The starting design is a nanobody (VHH) directed at a thioredoxin from an unclassified Coraliomargarita. Its effects on binding, and those of every variant, are estimated from modeled structures and have not been tested experimentally. Both chains are numbered sequentially.

Target: MKNIHHIQSASELDTIIQHSTQPVVVDYWAPWCGPCKALNPILESAADELGDEAIIAKVNIDEHPQLARKNDVGSIPTLFYFNKGRIRHRSTGITDRSGIVTRVRSYATASEPQAV

Starting nanobody: QVQLQESGGGLVQAGGSLRLSCAASGSISSINLMGWYRQAPGKQRELLASITSSGKTIYADSVKDRFTISRDNAKNTVYLQINSLKPEDTAVYYCNSRDLGPRFRLYDYWGQGTQVTVSS

Predicted complex (target, then binder):
Amino acid sequence: MKNIHHIQSASELDTIIQHSTQPVVVDYWAPWCGPCKALNPILESAADELGDEAIIAKVNIDEHPQLARKNDVGSIPTLFYFNKGRIRHRSTGITDRSGIVTRVRSYATASEPQAV
Amino acid sequence: QVQLQESGGGLVQAGGSLRLSCAASGSISSINLMGWYRQAPGKQRELLASITSSGKTIYADSVKDRFTISRDNAKNTVYLQINSLKPEDTAVYYCNSRDLGPRFRLYDYWGQGTQVTVSS
């Protein structure tokens, strides 16, 4: 089951980042962006492999220019990796499925439910 | 380099319509997206509509029932038809184009803007 969300508002994105128990990968993209289109099947393949281990959130920068500006997105595609509301990594450009999966899984091991 | 030249602004009575035009020139073969933004006094610049070279459109919810973006690729021109104008639509309207450059870098080009003033 894919956990891919097409973001409709900044508050939706914030809720996902702040309240999810698993890592969140945020993809800033645009429909006219060739490299973004090349990344899309890679993201879908990673989502298929990860299942419930991660949430993928897609932010169309044409629909949400203020979100992109606030996060200093000057290049696309750009992936942000969050765990428990905290940014862990940011990458620009195309990456492969194993790179995404490995990063998500490494960040997921950083939390225990009783940890403070 | 891309140069954008807007036209079609002016003074209009509430309920009226205007058609804004934006002609692109320069290094236009790589332009993938053109759009319209506006900025009212004391507010941030906001996206109104955008259109890809293939004709796919995006509209802000606030205007999607009144504004229509279109593109003439042969003339490298985009249009914004703005209908049922209200005094709150008074703003400077800006044309924008976006391009993806080397190293995935986004480049924005802006026109100088055209004033739209809606009287009640």

The nanobody gathers around the target's Trp32, touching it with Asn32 and Leu33 of CDR1, Thr52 of CDR2, and Arg98 and Leu106 of CDR3. Binder Ile58 lies against target Asp62 and Glu63, and Arg98 forms a salt bridge with Asp62. Binder Phe104 and Leu106 make backbone hydrogen bonds to target Ile76 and Gly74, respectively. Every substitution is made in the binder, and each trial is compared with the parent, the best design so far.

In the first trial, L100F is predicted to impair binding. Leu100 of CDR3 rests against target Pro35, whereas the phenylalanine variant yields no reliable pose. A rigid aromatic ring may fit poorly where the smaller leucine sits.

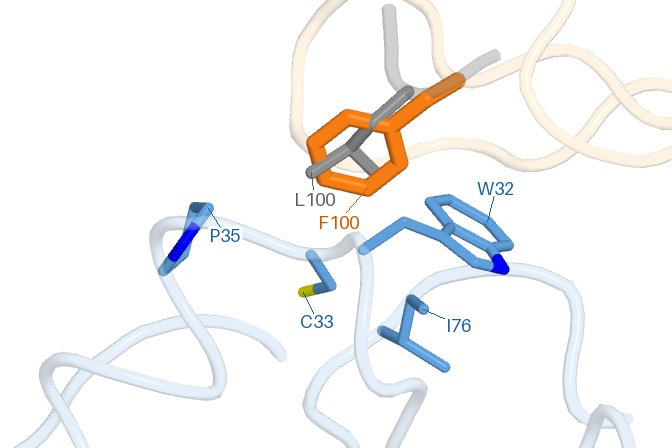
L100F near target Trp32, Cys33, Pro35 and Ile76, with the old side chain gray, the new one orange and target residues blue. Dashes in these pictures mark polar contacts in a single prediction; a bond that most other predictions lack is treated as absent in the text.

With R103N, predicted affinity is essentially unchanged. Arginine and asparagine at this CDR3 position both only graze target Ser75, so the positive charge appears to contribute little. The parent stays.

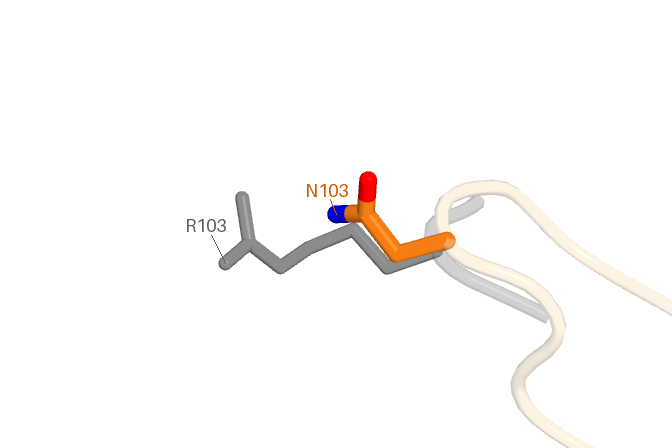
R103N, with no target residue close enough to be drawn.

D99G+F104G scores about level with the parent and is not adopted. Position 99 of CDR3 only brushes target Trp32 either way. Gly104 keeps the backbone hydrogen bond to Ile76 but gives up the ring's contacts with Pro35, Thr92 and Gly93, and binder Leu100 leaves Pro35. The contacts do not explain why these losses cost so little, though one substitution could be offsetting the other.

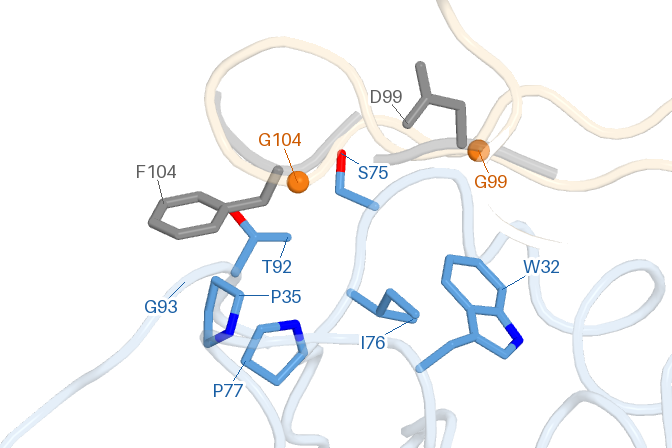
D99G+F104G with target Trp32, Pro35, Ile76, Thr92 and Gly93.

Predicted affinity rises with D99Q+Y107I, which becomes the parent. Gln99 remains at the fringe of target Trp32, and neither residue at 107 makes a steady contact. The gains appear in CDR2, where Thr52 meets target Asp62 and Lys56 forms a salt bridge with Glu63. An indirect effect on how the loops sit is plausible, but neither substitution can be credited alone.

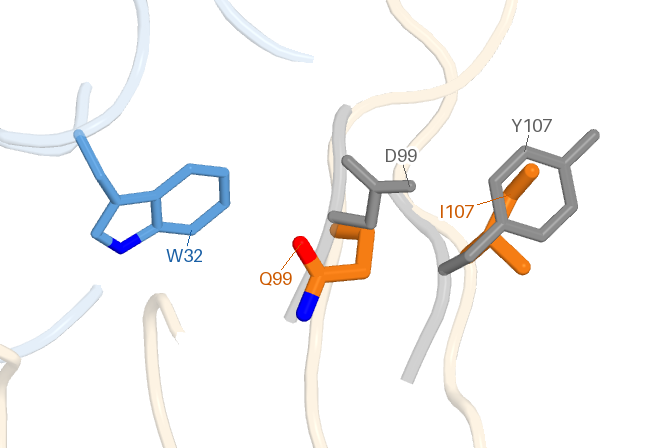
D99Q+Y107I beside target Trp32.

The next trial, N32Y+S50D, is predicted to improve binding. Binder Tyr32 keeps contact with target Trp32 and reaches Ile61, hydrogen bonding to its backbone. In CDR2, Ser50 scarcely reached target Asp62, whereas Asp50 hydrogen bonds to Gln66, whose amide suits a carboxylate partner.

Other contacts move toward the target helix that carries Gln66. Binder Leu33 and Ile58 leave Asp62 and Glu63, respectively, for Pro65, and Asn96 gains a hydrogen bond to Arg69, while Leu106 loses Trp32. Both substitutions pass into the parent.

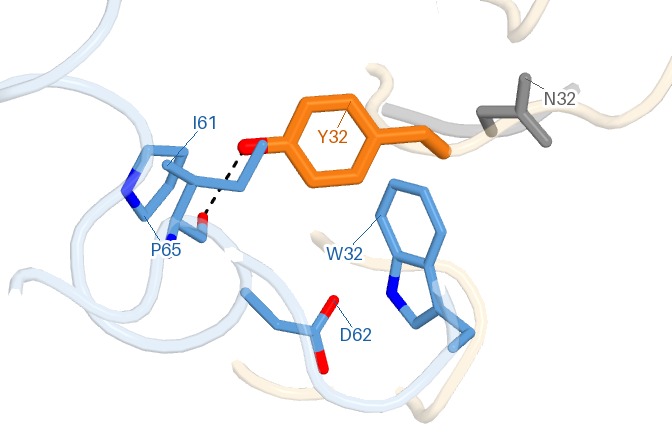
N32Y with target Trp32, Ile61, Asp62 and Pro65, the old binder laid onto the new pose.

Y32N restores the original residue, and predicted affinity is higher than the parent's. Asn32 gives up target Ile61 but still touches Trp32. Meanwhile binder Asp50 gains contact with Pro65, and Ser53 hydrogen bonds to Asp62, so the smaller residue may let CDR2 settle more closely. This design is carried forward. It differs from the D99Q+Y107I design only by S50D, which isolates Asp50 as a favorable change.

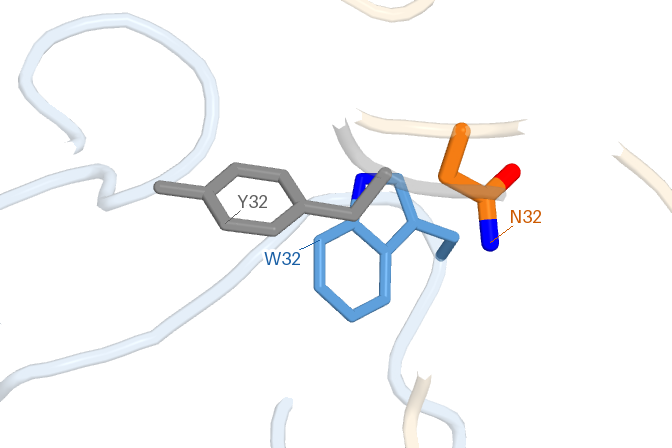
Y32N beside target Trp32, the old binder laid onto the new pose.

With N32D, predicted affinity falls sharply. Aspartate is nearly the same shape as asparagine, yet it loses the contact with target Trp32 and finds no steady replacement. Since neutral asparagine and tyrosine are both accommodated, charge is the likely problem, perhaps because the target's acidic Asp62 is nearby.

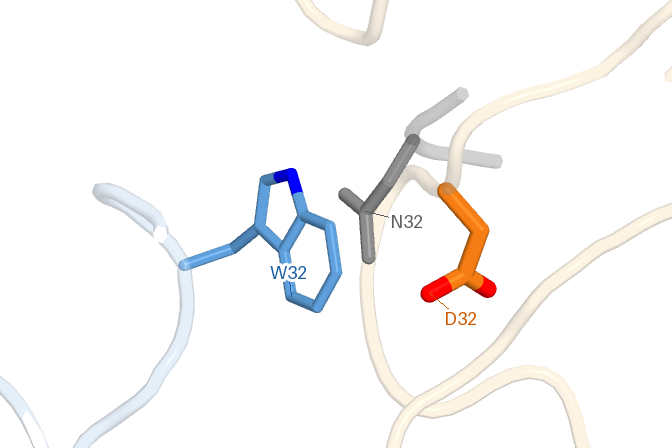
N32D beside target Trp32.

T52Y+F104Y scores below the parent. Thr52 touched target Asp62, and Tyr52 adds a hydrogen bond to it while reaching Pro31 and Trp32. Tyr104 retains Pro35, Gly93 and the backbone bond to Ile76, but loses Thr92. The pose shifts: despite some new contacts, binder Leu33 and Asp50 leave Pro65, and Leu47 leaves Gln66. The added bulk may be levering the nanobody off the helix.

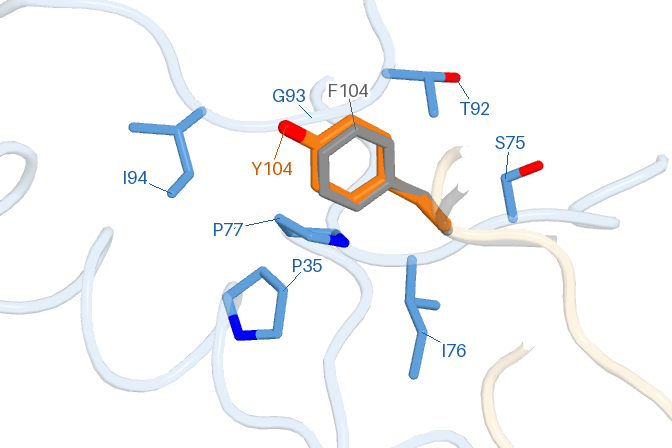
F104Y with target Pro35, Ile76, Thr92 and Gly93.

L33I+R98E is predicted to impair binding severely, and no dependable pose emerges. In the parent, Leu33 lies against target Pro65, while Arg98 lies along Arg69 and hydrogen bonds to the backbone of Val73. Glutamate might seem a better neighbor for Arg69, but it is shorter and cannot donate that hydrogen bond. Isoleucine's branching close to the backbone could also disturb the fit.

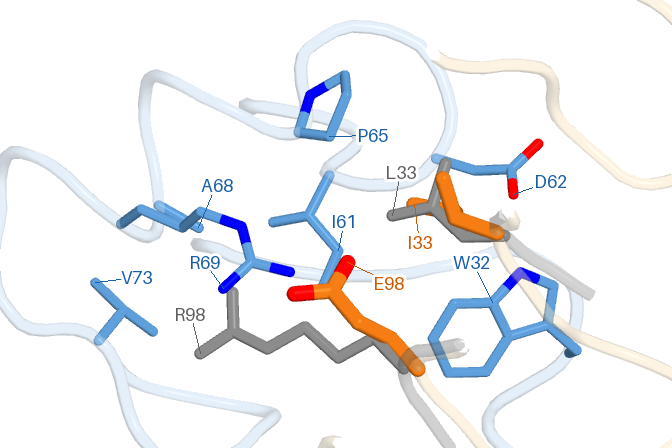
L33I+R98E with target Pro65, Arg69 and Val73, the variant laid onto the earlier design's pose.

Predicted affinity is far lower for N32E+N96S, whose placement on the target is uncertain. The pair replaces the residue touching target Trp32 with an acid and shortens the CDR3 residue that hydrogen bonds to Arg69. The result agrees with N32D, although Ser96 may share responsibility.

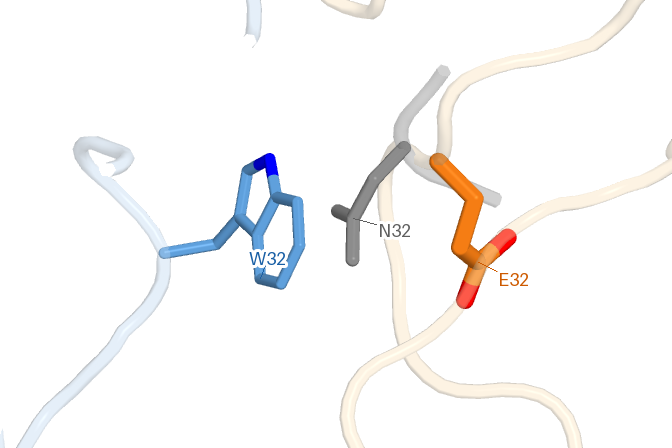
N32E beside target Trp32.

R98G alone scores far below the parent and leaves the pose unresolved. Glycine removes the side chain that met target Arg69 and the Val73 backbone, and it may loosen CDR3. Relieving the proximity of like charges apparently cannot repay those losses.

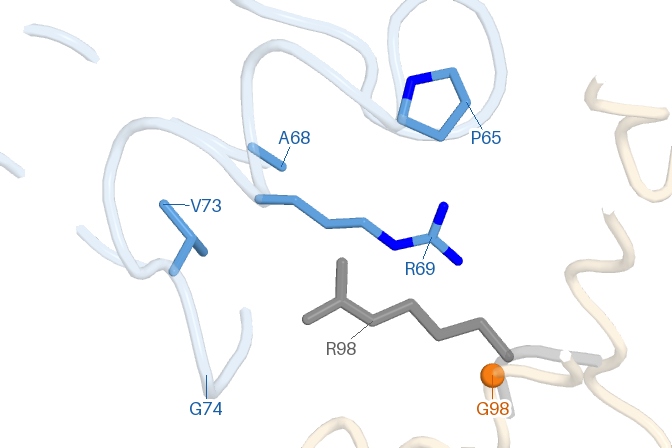
R98G with target Pro65, Ala68, Arg69, Val73 and Gly74.

For K56E+L106F, predicted affinity falls steeply. Lys56 formed a salt bridge with target Glu63, whereas the like-charged Glu56 hardly reaches it. Phe106 keeps the backbone bond to Gly74 but trades the leucine's contacts with Trp32 and Ile76 for Ala68 and Val73. The pose shifts, separating binder Leu47, Asp50 and Thr52 from their former partners. Either repulsion or the larger ring could be responsible.

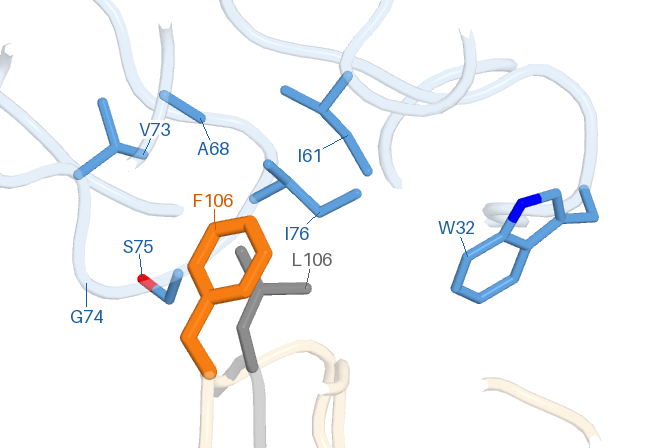
L106F with target Trp32, Ile61, Ala68, Val73, Gly74 and Ile76.

F104N+R105G gives a much lower predicted affinity. Asn104 holds on to target Pro35 and the Ile76 backbone but loses Thr92 and Gly93. Position 105 only skims Gly74 and Ser75 before and after. A small polar residue probably covers this patch less well, and glycine may make the loop too flexible.

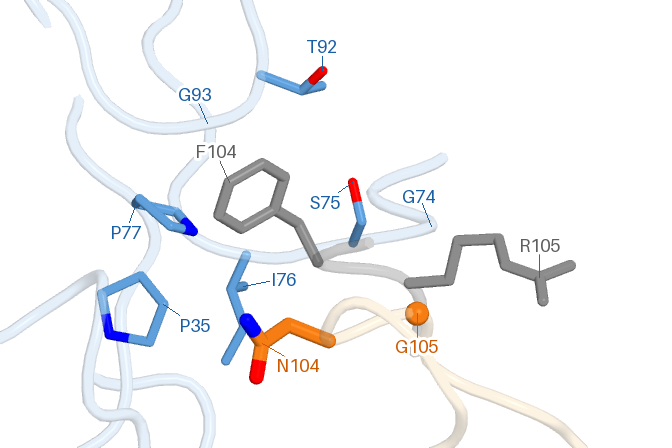
F104N+R105G with target Pro35, Gly74, Ser75, Ile76, Thr92 and Gly93.

T57P+R103N scores above the parent and replaces it. Neither position makes a steady target contact, before or after, so the contacts offer no explanation. Proline may stiffen CDR2 in a useful shape. R103N made little difference earlier, but that was in another background, so the credit remains uncertain.

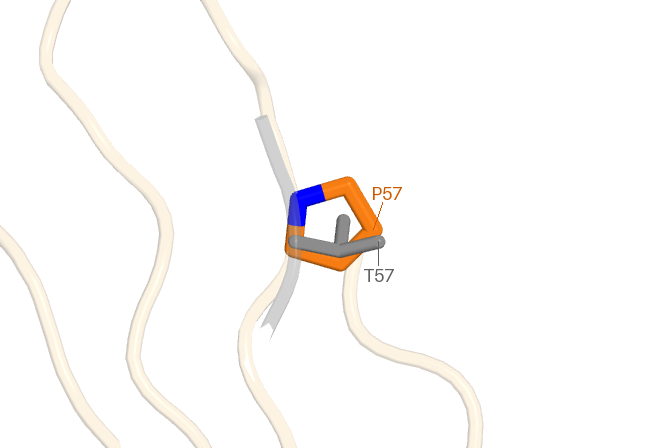
T57P, with no target residue close enough to be drawn.

Predicted affinity falls a long way with T52M+F104L, and the complex cannot be modeled with confidence. Methionine puts a longer, nonpolar chain where Thr52 met target Asp62, and leucine replaces the flat ring that covered Pro35, Thr92 and Gly93. Either could spoil the fit.

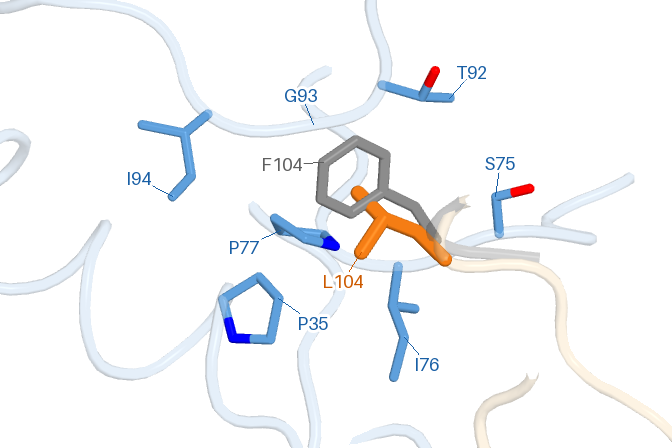
F104L with target Pro35, Ile76, Thr92 and Gly93.

I58H is predicted to impair binding greatly. Ile58 of CDR2 gives target Pro65 an aliphatic partner, while the histidine variant has no trustworthy pose. A polar, planar imidazole is probably a poor match for the proline's hydrocarbon surface.

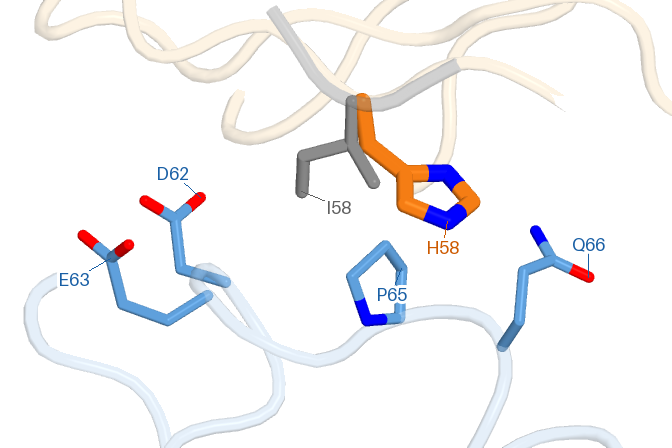
I58H with target Asp62, Glu63, Pro65 and Gln66, the variant laid onto the earlier design's pose.

With F104G on its own, predicted affinity is lower. The backbone bond to target Ile76 survives, but the contacts with Pro35, Thr92 and Gly93 disappear. Binder Leu33 gains Trp32 and Asp62, and Leu100 gains Ile76, apparently without making up the loss. The ring therefore seems useful in this parent, although its removal was tolerated alongside D99G in the starting design.

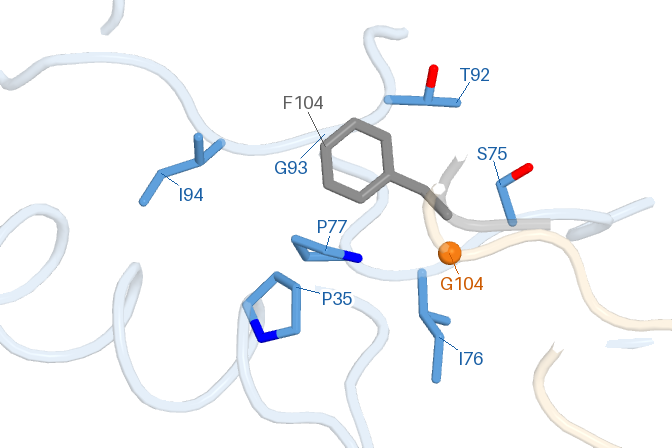
F104G with target Pro35, Ile76, Thr92 and Gly93.

The best design overall comes from the T57P+R103N trial and carries S50D+T57P+D99Q+R103N+Y107I relative to the start. Its predicted affinity is far higher than the starting design's, and its interface is modeled with confidence.

Final nanobody: QVQLQESGGGLVQAGGSLRLSCAASGSISSINLMGWYRQAPGKQRELLADITSSGKPIYADSVKDRFTISRDNAKNTVYLQINSLKPEDTAVYYCNSRQLGPNFRLIDYWGQGTQVTVSS

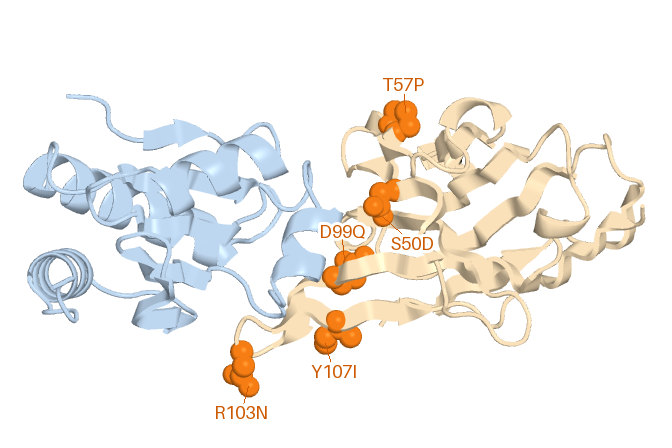
The final complex, with the target pale blue, the binder pale orange and side chains that differ from the start as orange spheres.

The predictions favor a binder that grips both the target's helix at Pro65 to Arg69 and the loops around Trp32 and Ile76. On the helix, Pro65 suits aliphatic partners at binder positions 33 and 58, and Gln66 suits the carboxylate of Asp50. Target Arg69 takes hydrogen bonds from Asn96 and framework Tyr37, along with a salt bridge from Asp108. Arg98 is worth keeping despite its like charge, probably because it reaches the Val73 backbone.

On the loops, the models favor leucines at binder positions 100 and 106 against target Trp32, phenylalanine at 104 over Pro35, Thr92 and Gly93, and backbone pairing with Gly74 and Ile76. Neutral asparagine is preferred at binder position 32, and the small polar Thr52 and Ser53 suit target Asp62.

The predictions argue against an acid at binder position 32, glycine at 98, histidine at 58 and phenylalanine at 100. Extra bulk at 52 or 106 and an acid at 56 or 98 also look unfavorable, though each was tried only alongside another substitution.